# Designing a minibinder against bacterial NADH-quinone oxidoreductase

Target, a bacterial NADH-quinone oxidoreductase sequence: MTKELTGNEIKSAINDKFNDLVISIEDDHLVIKNDKEKLLDFFNSLKKENKFNLLSSVTSVDYMSKFVVVYHLTSIDKNESLIIKIPCGESRKEPSIVSVTSVWRGAELQEREIYDLMGIYFHDHPNMKRLLLWENFDGHPLRKDFVN

Starting binder, 74 residues: MSEEERAAQAALEIYVRVLRMMRANEVTDAGVRAVLKGKDPDVIRRFIDQLAAVRGEDNENVRMVRRVFEELQQ

Modelled complex:
């Protein structure tokens, strides 16, 4: 059974140079700033230094006041898993975050799913376009304020 | 609305319902069966192919959805 790390365990495990990214330490996850310049380095450090080689999922939540992108990562070697949450979008119009496809290829279609259904844009994604819906479809069906 | 757009929207309706079950960690045989029952098999296949493309063929939920679909066709 995979051990799910607490927020405190995640915080203790990350490289100290990323301490300024931490917004909050929660019982079952760590909340990280959407820092355009540091975020990819942080994820690369989790993969390479902390051995989180598997992206189990990336999802999103619409809280109306903000969107949050949720990353579930697994270290197969350590038999550990962790959750990182990153608030994004100070505006409902153009929320965005950097793509992690350069770190985990498995993110590619999951990020497009989020873009299609939730409207969060992933910068530097190799093919950022709708996945399930056609390109001129109006809106993002999983948003809380979506009107069909 | 074109036939393709109509098919895409029908498959999307299934996708969103299953995705909500996945987010809640409440994917069950009964829940999946209720979502798929009575739907056009071609729409269901489209949905399953989409889910498998995003999550991978080895994903637990993809395998359950395929199994339920096979049972409904018998």
């Amino acid at each position: 059974m995979t051990k799910e790390l607490t927020g405190n365990e995640i915080k203790s495990a990350i490289n100290d140079k990323f301490n300024d990214l931490v917004i909050s330490i929660e019982d079952d996850h760590l909340v990280i700033k959407n820092d355009k310049e540091k975020l990819l380095d942080f994820f690369n450090s989790l993969k390479k230094e902390n051995k989180f080689n598997l992206l189990s999922s990336v999802t999103s939540v619409d809280y109306m006041s903000k969107f949050v992108v949720v990353y579930h990562l697994t270290s197969i070697d350590k038999n550990e898993s962790l959750i990182i949450k990153i608030p994004c979008g100070e505006s409902r119009k153009e929320p965005s975050i950097v793509s992690v496809t350069s770190v985990w290829r498995g993110a590619e279609l999951q990020e497009r799913e989020i873009y299609d259904l939730m409207g969060i844009y992933f910068h530097d994604h190799p093919n950022m376009k709708r996945l399930l819906l056609w390109e001129n479809f109006d809106g993002h069906p999983l948003r809380k304020d979506f009107v069909n | 609305m074109s036939e393709e757009e109509r098919a895409a929207q029908a498959a999307l309706e299934i996708y969103v319902r299953v995705l909500r079950m996945m987010r809640a960690n409440e994917v069950t045989d009964a829940g999946v069966r209720a979502v798929l029952k009575g739907k056009d098999p071609d729409v269901i296949r489209r949905f399953i192919d989409q889910l498998a493309a995003v999550r991978g063929e080895d994903n637990e939920n993809v395998r359950m959805v395929r199994r339920v679909f096979e049972e409904l066709q018998q």

The target site combines helical residues (Leu109, Gln110, Glu113, Leu117), strand residues between Ser57 and Val61, and loops that include Leu131 to Trp134 and Pro141 to Arg143. The binder faces it with helices 1 and 3.

All structures here are computed, and each effect comes from comparing predicted interfaces, with nothing measured. Every replacement is in the binder, and each variant is built on and judged against the current lead, initially the starting design.

## 1. Ala8Leu/Tyr15Glu

In helix 1, Ala8 rests on the target's Trp134, while Tyr15 hydrogen-bonds to Glu113 and lies against Leu117 and Leu132. How would you characterise the predicted outcome?

Result: Greatly impaired binding is predicted, with no reliable pose. Glu15 would put a negative charge beside the target's Glu113, and Leu8 may crowd Trp134, but their effects cannot be separated.

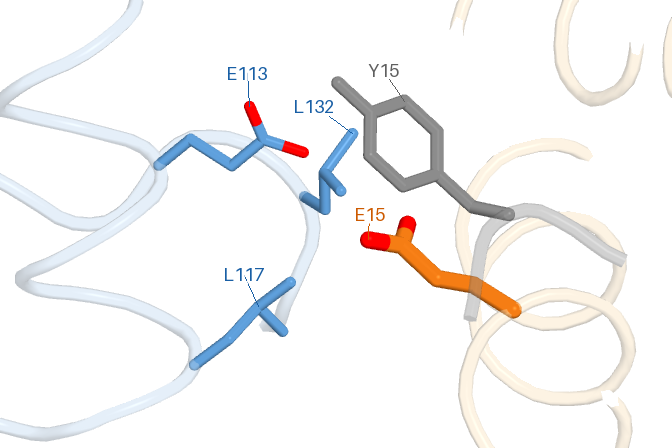
Tyr15Glu near Glu113, Leu117 and Leu132, with the old side chain gray, the new one orange and target residues blue. Dashes in these pictures mark polar contacts in a single prediction; the text follows the consensus of the predictions, so the two can differ.

## 2. Glu13Ile/Leu19Phe

Also in helix 1, Glu13 has no steady target contact, and Leu19 sits against the target's Glu113. Only gains in predicted binding are worth keeping. Does this variant qualify?

Result: It doesn't; predicted binding falls sharply, and the placement becomes uncertain. A phenyl ring may not fit at position 19, though Ile13 could also be responsible.

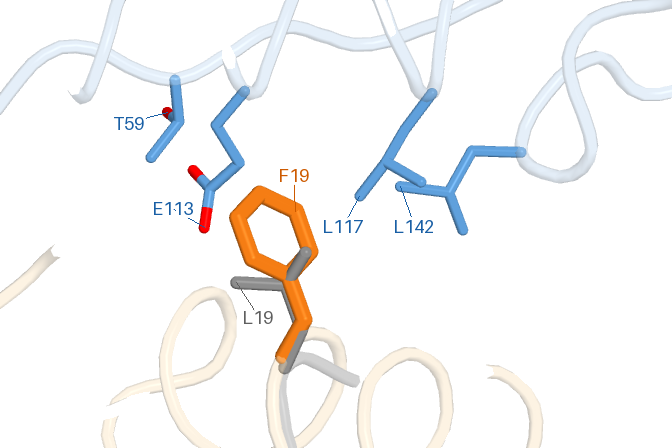
Leu19Phe with target residues Thr59, Glu113, Leu117 and Leu142.

## 3. Thr28Ser

Thr28 lies in a binder loop and makes no lasting contact with the target. In which direction does serine push predicted binding?

Result: Steeply downward, leaving no trustworthy pose. The contacts do not explain why losing one methyl group costs so much.

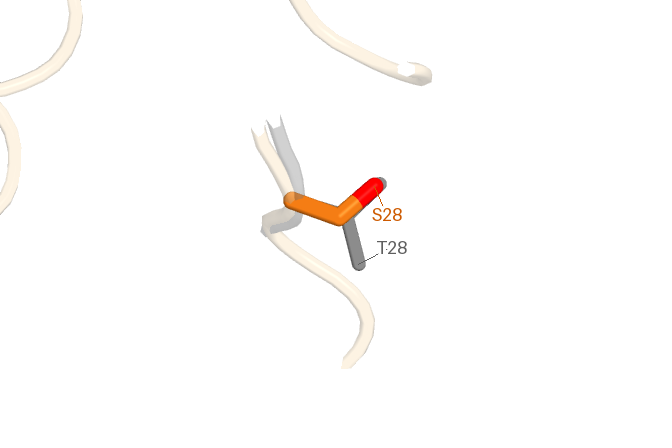
Thr28Ser laid onto the earlier design's pose, with no target residue close enough to draw.

## 4. Val18Ile

Val18, in helix 1, has no steady contact with the target. Is isoleucine expected to compromise binding?

Result: Yes, severely; the model cannot place the binder with confidence. Extra bulk might disturb packing among the binder's own helices, but the interface offers no explanation.

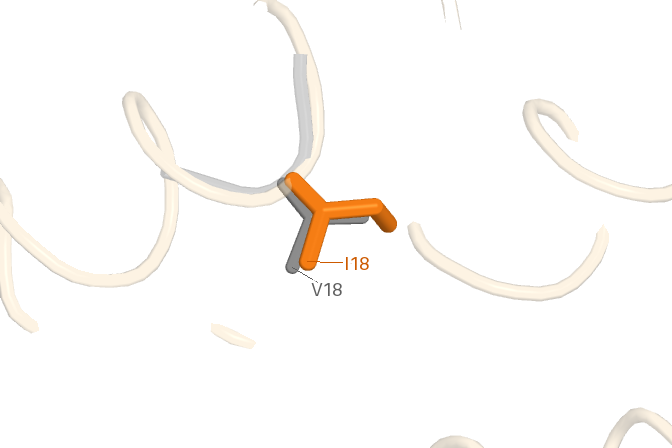
Val18Ile laid onto the earlier design's pose, with no target residue within drawing range.

## 5. Ala8Gly/Val54Glu

Ala8 touches the target's Trp134, and Val54 in helix 3 nestles against Leu109 and Gln110. True or false: this pair strengthens predicted binding.

Result: False; predicted binding is much weaker, and no dependable pose emerges. Glycine can loosen a helix, and glutamate brings charge into a nonpolar contact near the target's Glu113. Either could do the damage.

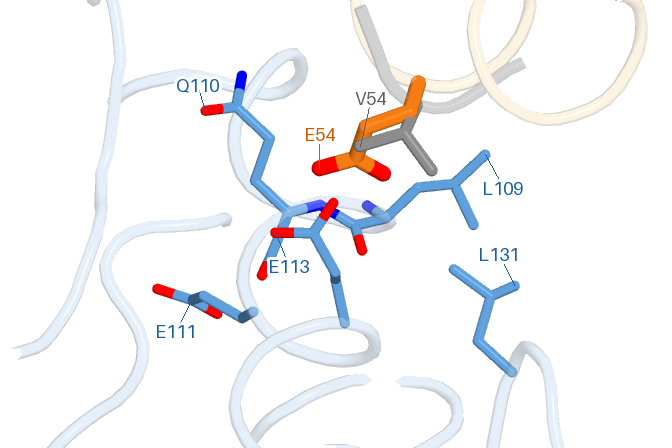
Val54Glu laid onto the earlier design's pose, among target residues including Leu109, Gln110 and Glu113.

## 6. Leu12Tyr

Leu12, in helix 1, meets the target's Leu132, Leu133 and Pro141. What is the predicted outcome of tyrosine here?

Result: Modelled binding is badly impaired, and the pose is unresolved. The large ring and its hydroxyl are probably hard to accommodate against this nonpolar patch.

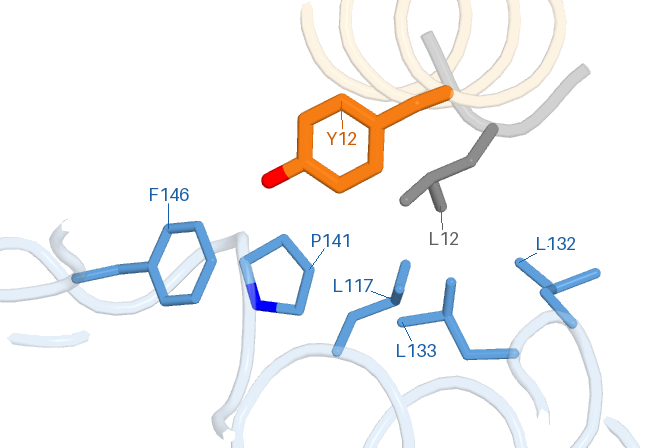
Leu12Tyr laid onto the earlier design's pose, near target residues including Leu132, Leu133 and Pro141.

## 7. Leu12Phe/Ala53Leu

Leu12 occupies that same patch, while Ala53 in helix 3 only grazes the target's Leu109. Does this variant qualify as a predicted improvement?

Result: It doesn't; predicted binding goes down. Phe12 touches Leu117, Leu133 and Pro141 but not Leu132. Leu53 settles on Leu109, which the binder's Val54 no longer contacts. Added bulk seems to displace existing packing, though neither replacement is isolated.

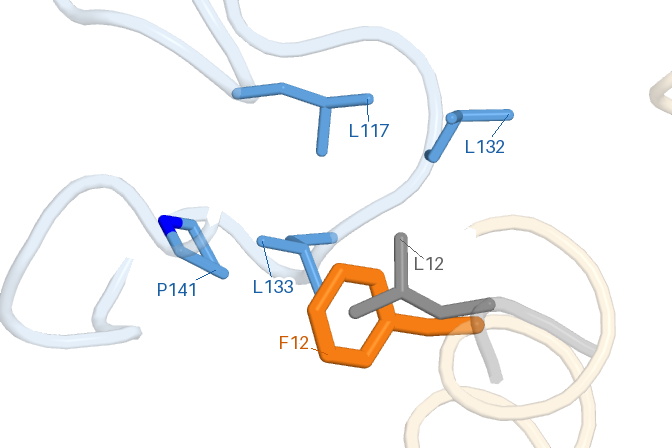
Leu12Phe with target residues Leu117, Leu132, Leu133 and Pro141.

## 8. Leu51Phe/Glu57Ala

Neither Leu51 in helix 3 nor Glu57 in a binder loop touches the target steadily. Which way does this pair move predicted binding?

Result: Upward, and the variant becomes the current lead. The new residues also lack steady target contacts, so any benefit is presumably indirect, perhaps through the binder's own packing or charge. Neither can be credited alone.

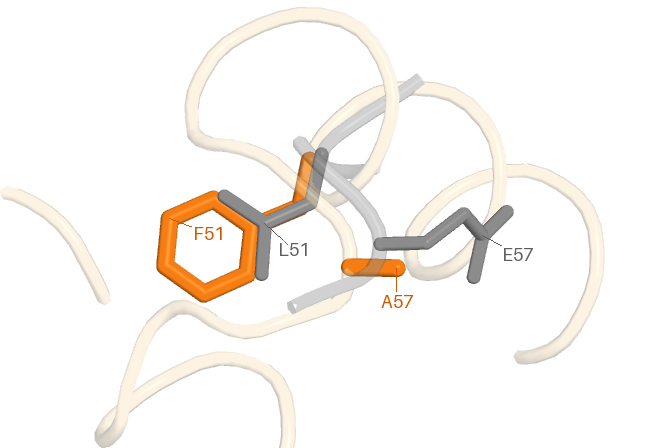
Leu51Phe/Glu57Ala, with no target residue close enough to draw.

## 9. Val16Ala

In the current lead, Val16 of helix 1 just brushes the target's Pro141 and Leu142. Does alanine compromise predicted binding?

Result: Yes, heavily. Ala16 nevertheless rests on Leu142, and the binder's Arg55 gains a hydrogen bond to the backbone of target Val58. These contacts do not account for the loss; valine may fill space that alanine cannot.

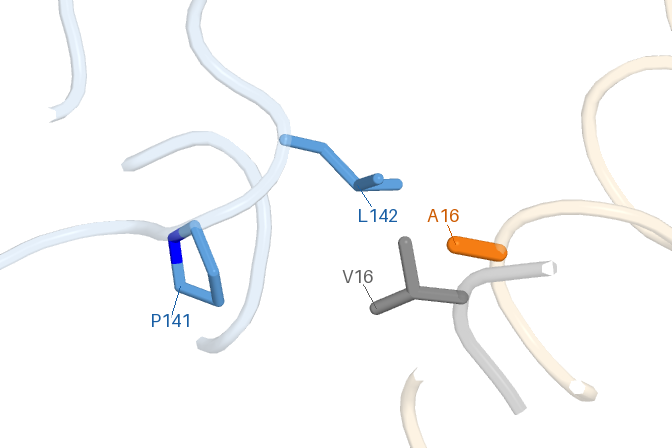
Val16Ala beside the target's Pro141 and Leu142.

## 10. Arg55Ile

Arg55, in helix 3, hydrogen-bonds to the target's Gln110 and forms a salt bridge with Glu113. True or false: isoleucine strengthens modelled binding.

Result: False; modelled binding is far weaker, with no convincing pose. Isoleucine offers neither charge nor a side-chain hydrogen-bond donor, so it probably leaves these polar residues without their partner.

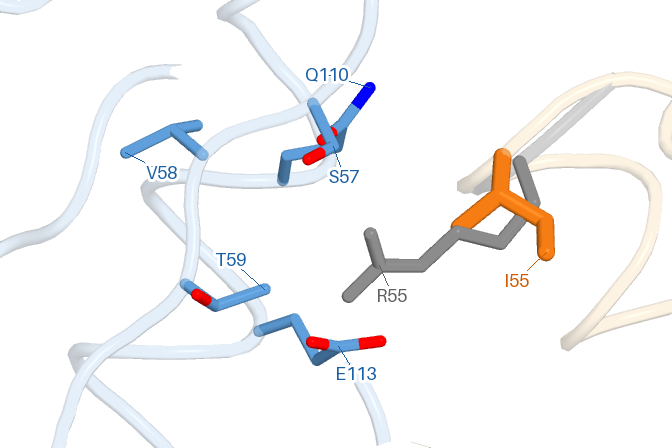
Arg55Ile laid onto the earlier design's pose, near target residues including Val58, Gln110 and Glu113.

## 11. Arg23Gly/Gln50Phe

Arg23 in helix 1 lightly touches the target's Met118 and Leu142, and Gln50 in helix 3 lies on Leu132. How would you describe the predicted effect?

Result: Binding is predicted to suffer greatly, and the binder's position is uncertain. Glycine may destabilise helix 1, or phenylalanine may crowd Leu132; this variant cannot distinguish them.

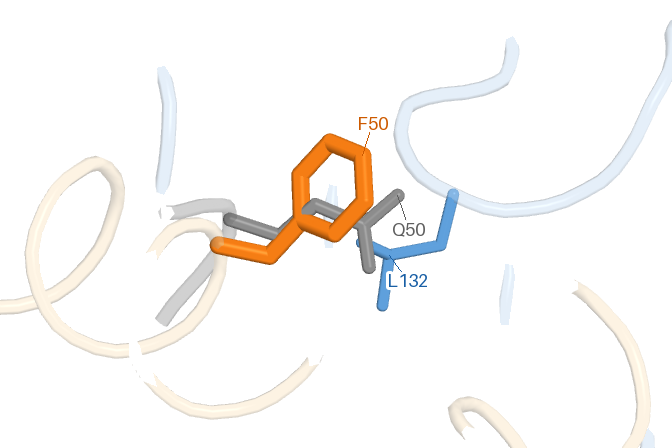
Gln50Phe beside the target's Leu132.

## 12. Glu5Leu/Ala53Leu

Glu5, early in helix 1, leans on the target's Trp134, while Ala53 skims Leu109. If a variant must improve predicted binding, does this one qualify?

Result: It doesn't; predicted binding drops steeply, without a reliable pose. Both variants containing Leu53 lose ground, which casts suspicion on it, but each also carries another replacement.

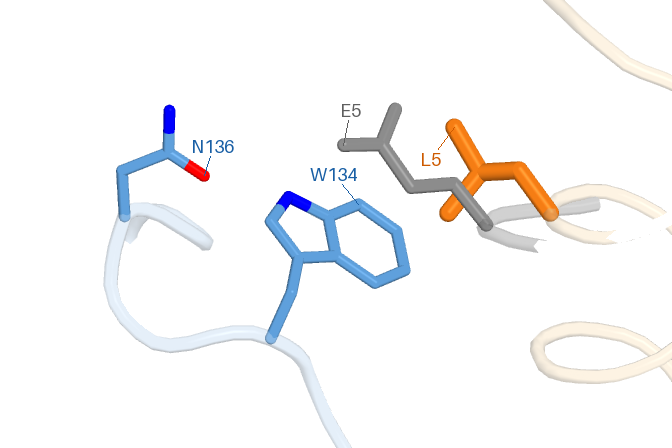
Glu5Leu laid onto the earlier design's pose, beside the target's Trp134 and Asn136.

## 13. Arg20Tyr

Arg20, in helix 1, makes only glancing contact with the target's Pro141 and Leu142. In which direction does tyrosine push predicted binding?

Result: Far downward. Tyr20 does lie against Leu142, so the contacts alone do not explain the fall. A flexible hydrogen-bond donor may suit this loop better than a rigid ring.

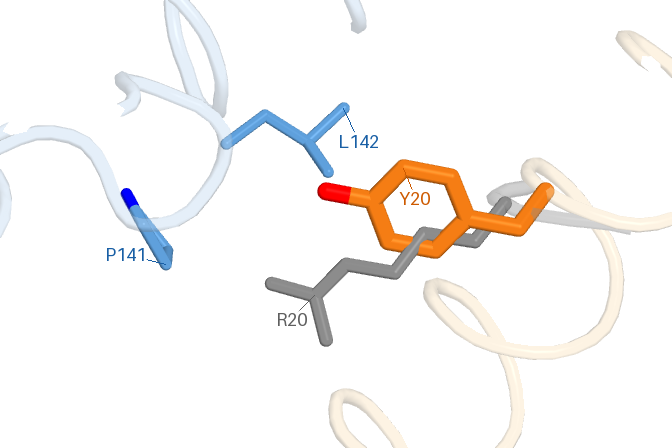
Arg20Tyr beside the target's Pro141 and Leu142.

## 14. Val54Ile

Val54 now sits against the target's Leu109, Gln110 and Glu113. Is isoleucine predicted to compromise binding?

Result: Yes, predicted binding is weaker. Ile54 keeps those neighbours and reaches Leu131 and Leu132, while the binder's Arg55 gains a hydrogen bond to the target's Val58 backbone. Touching more is not necessarily fitting better: valine may already fill the available space.

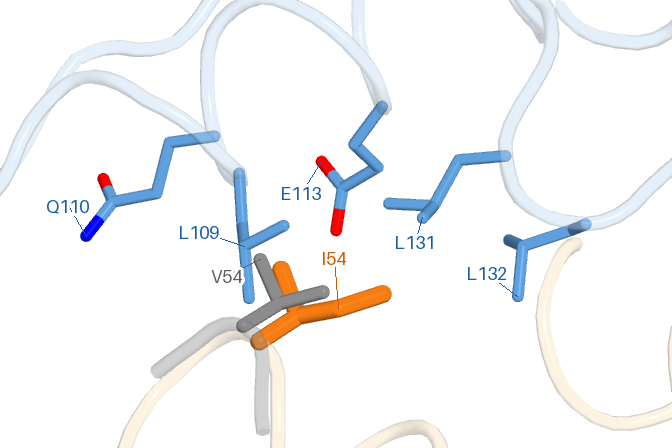
Val54Ile with target residues Leu109, Gln110, Glu113, Leu131 and Leu132.

## 15. Gln50Glu

Gln50 rests on the target's Leu132. True or false: glutamate strengthens predicted binding.

Result: True; predicted binding improves, and this variant becomes the current lead. Glu50 keeps the Leu132 contact, and the binder's Arg23 now lies against target Val61. The similar shape probably preserves packing, but the contacts do not show why the charge helps.

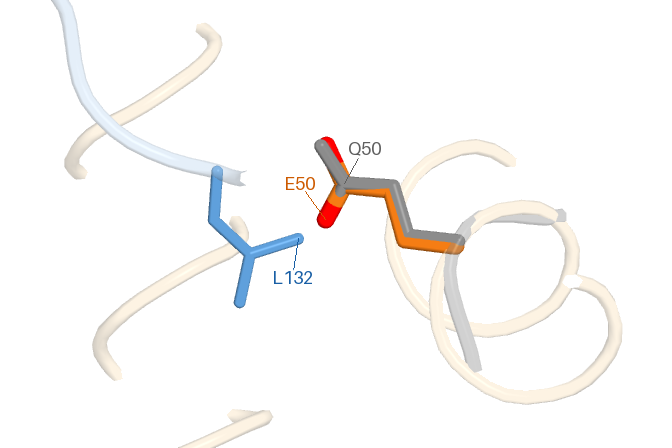
Gln50Glu beside the target's Leu132.

## 16. Leu12Ala

In the current lead, Leu12 contacts the target's Leu117, Leu133 and Pro141. How would you characterise the predicted outcome of alanine?

Result: Predicted binding improves greatly, making this the current lead. Ala12 touches only Leu133, but the binder's Val16 gains packing against Leu117 and Pro141, and its Gln9 reaches Phe137. A small side chain probably lets helix 1 settle closer, consistent with the losses in variants carrying tyrosine or phenylalanine here.

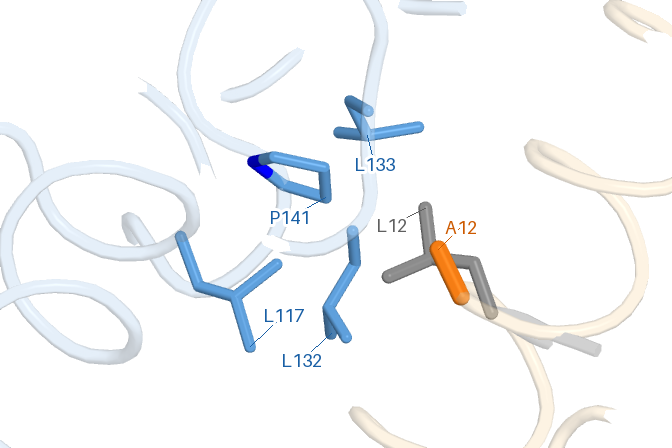
Leu12Ala with target residues Leu117, Leu132, Leu133 and Pro141.

## 17. Val54Thr/Arg55Ala

Val54 lies against the target's Leu109, Gln110 and Glu113, and Arg55 makes its hydrogen bond to Gln110 and salt bridge to Glu113. Does this pair qualify as a predicted gain?

Result: It doesn't; predicted binding falls a long way. The binder shifts, and neither new residue holds a steady target contact. Its Ala8 and Gln9 lose Trp134, and Tyr15 loses its packing on Glu113. Removing the salt bridge is a plausible cause, given Arg55Ile, but the polar Thr54 may contribute.

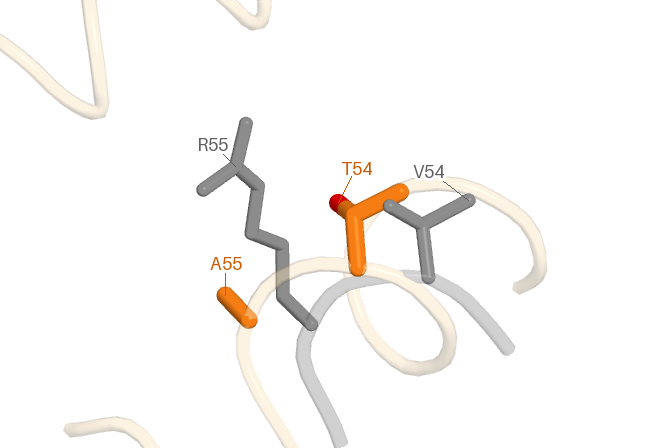
Val54Thr/Arg55Ala with the old binder laid onto the new pose and no target residue close enough to draw.

## What this target wants from a binder

The best design is variant 16, which carries Leu12Ala/Gln50Glu/Leu51Phe/Glu57Ala. It is predicted to bind far better than the start, with a confidently modelled interface.

Final binder: MSEEERAAQAAAEIYVRVLRMMRANEVTDAGVRAVLKGKDPDVIRRFIDEFAAVRGADNENVRMVRRVFEELQQ

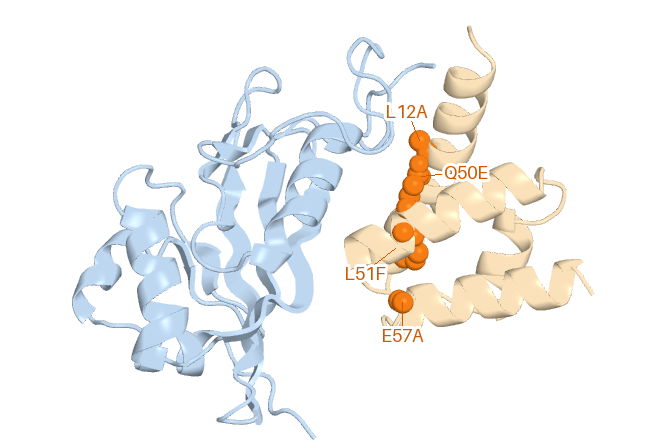
The whole final complex, with the target pale blue, the binder pale orange and side chains that differ from the start as orange spheres.

The predictions favor a binder that meets the target's Glu113 with polar partners: a salt bridge from Arg55, which also hydrogen-bonds to Gln110, and a hydrogen bond from Tyr15, which also covers Leu117 and Leu132. Around these, they favor closely sized nonpolar side chains: small Ala12 against Leu133, Val16 against Leu117, Pro141 and Leu142, and Val54 against Leu109 and Gln110.

In the final model, the binder's Glu5, Ala8 and Gln9 meet Trp134, and Leu19 touches Glu113 and Leu142. Arg20 hydrogen-bonds to the Pro141 backbone and Arg23 to Tyr63. Of these positions, only 20 is tested alone, and there arginine is preferred to tyrosine. Glutamate is favored over glutamine at binder position 50, and Phe51 and Ala57 help as a pair without steady target contact.

The predictions argue against bulk at binder position 12, shrinking Val16, enlarging Val54 and removing Arg55. They also favor keeping Val18 and Thr28, where even conservative replacements away from the interface prove costly.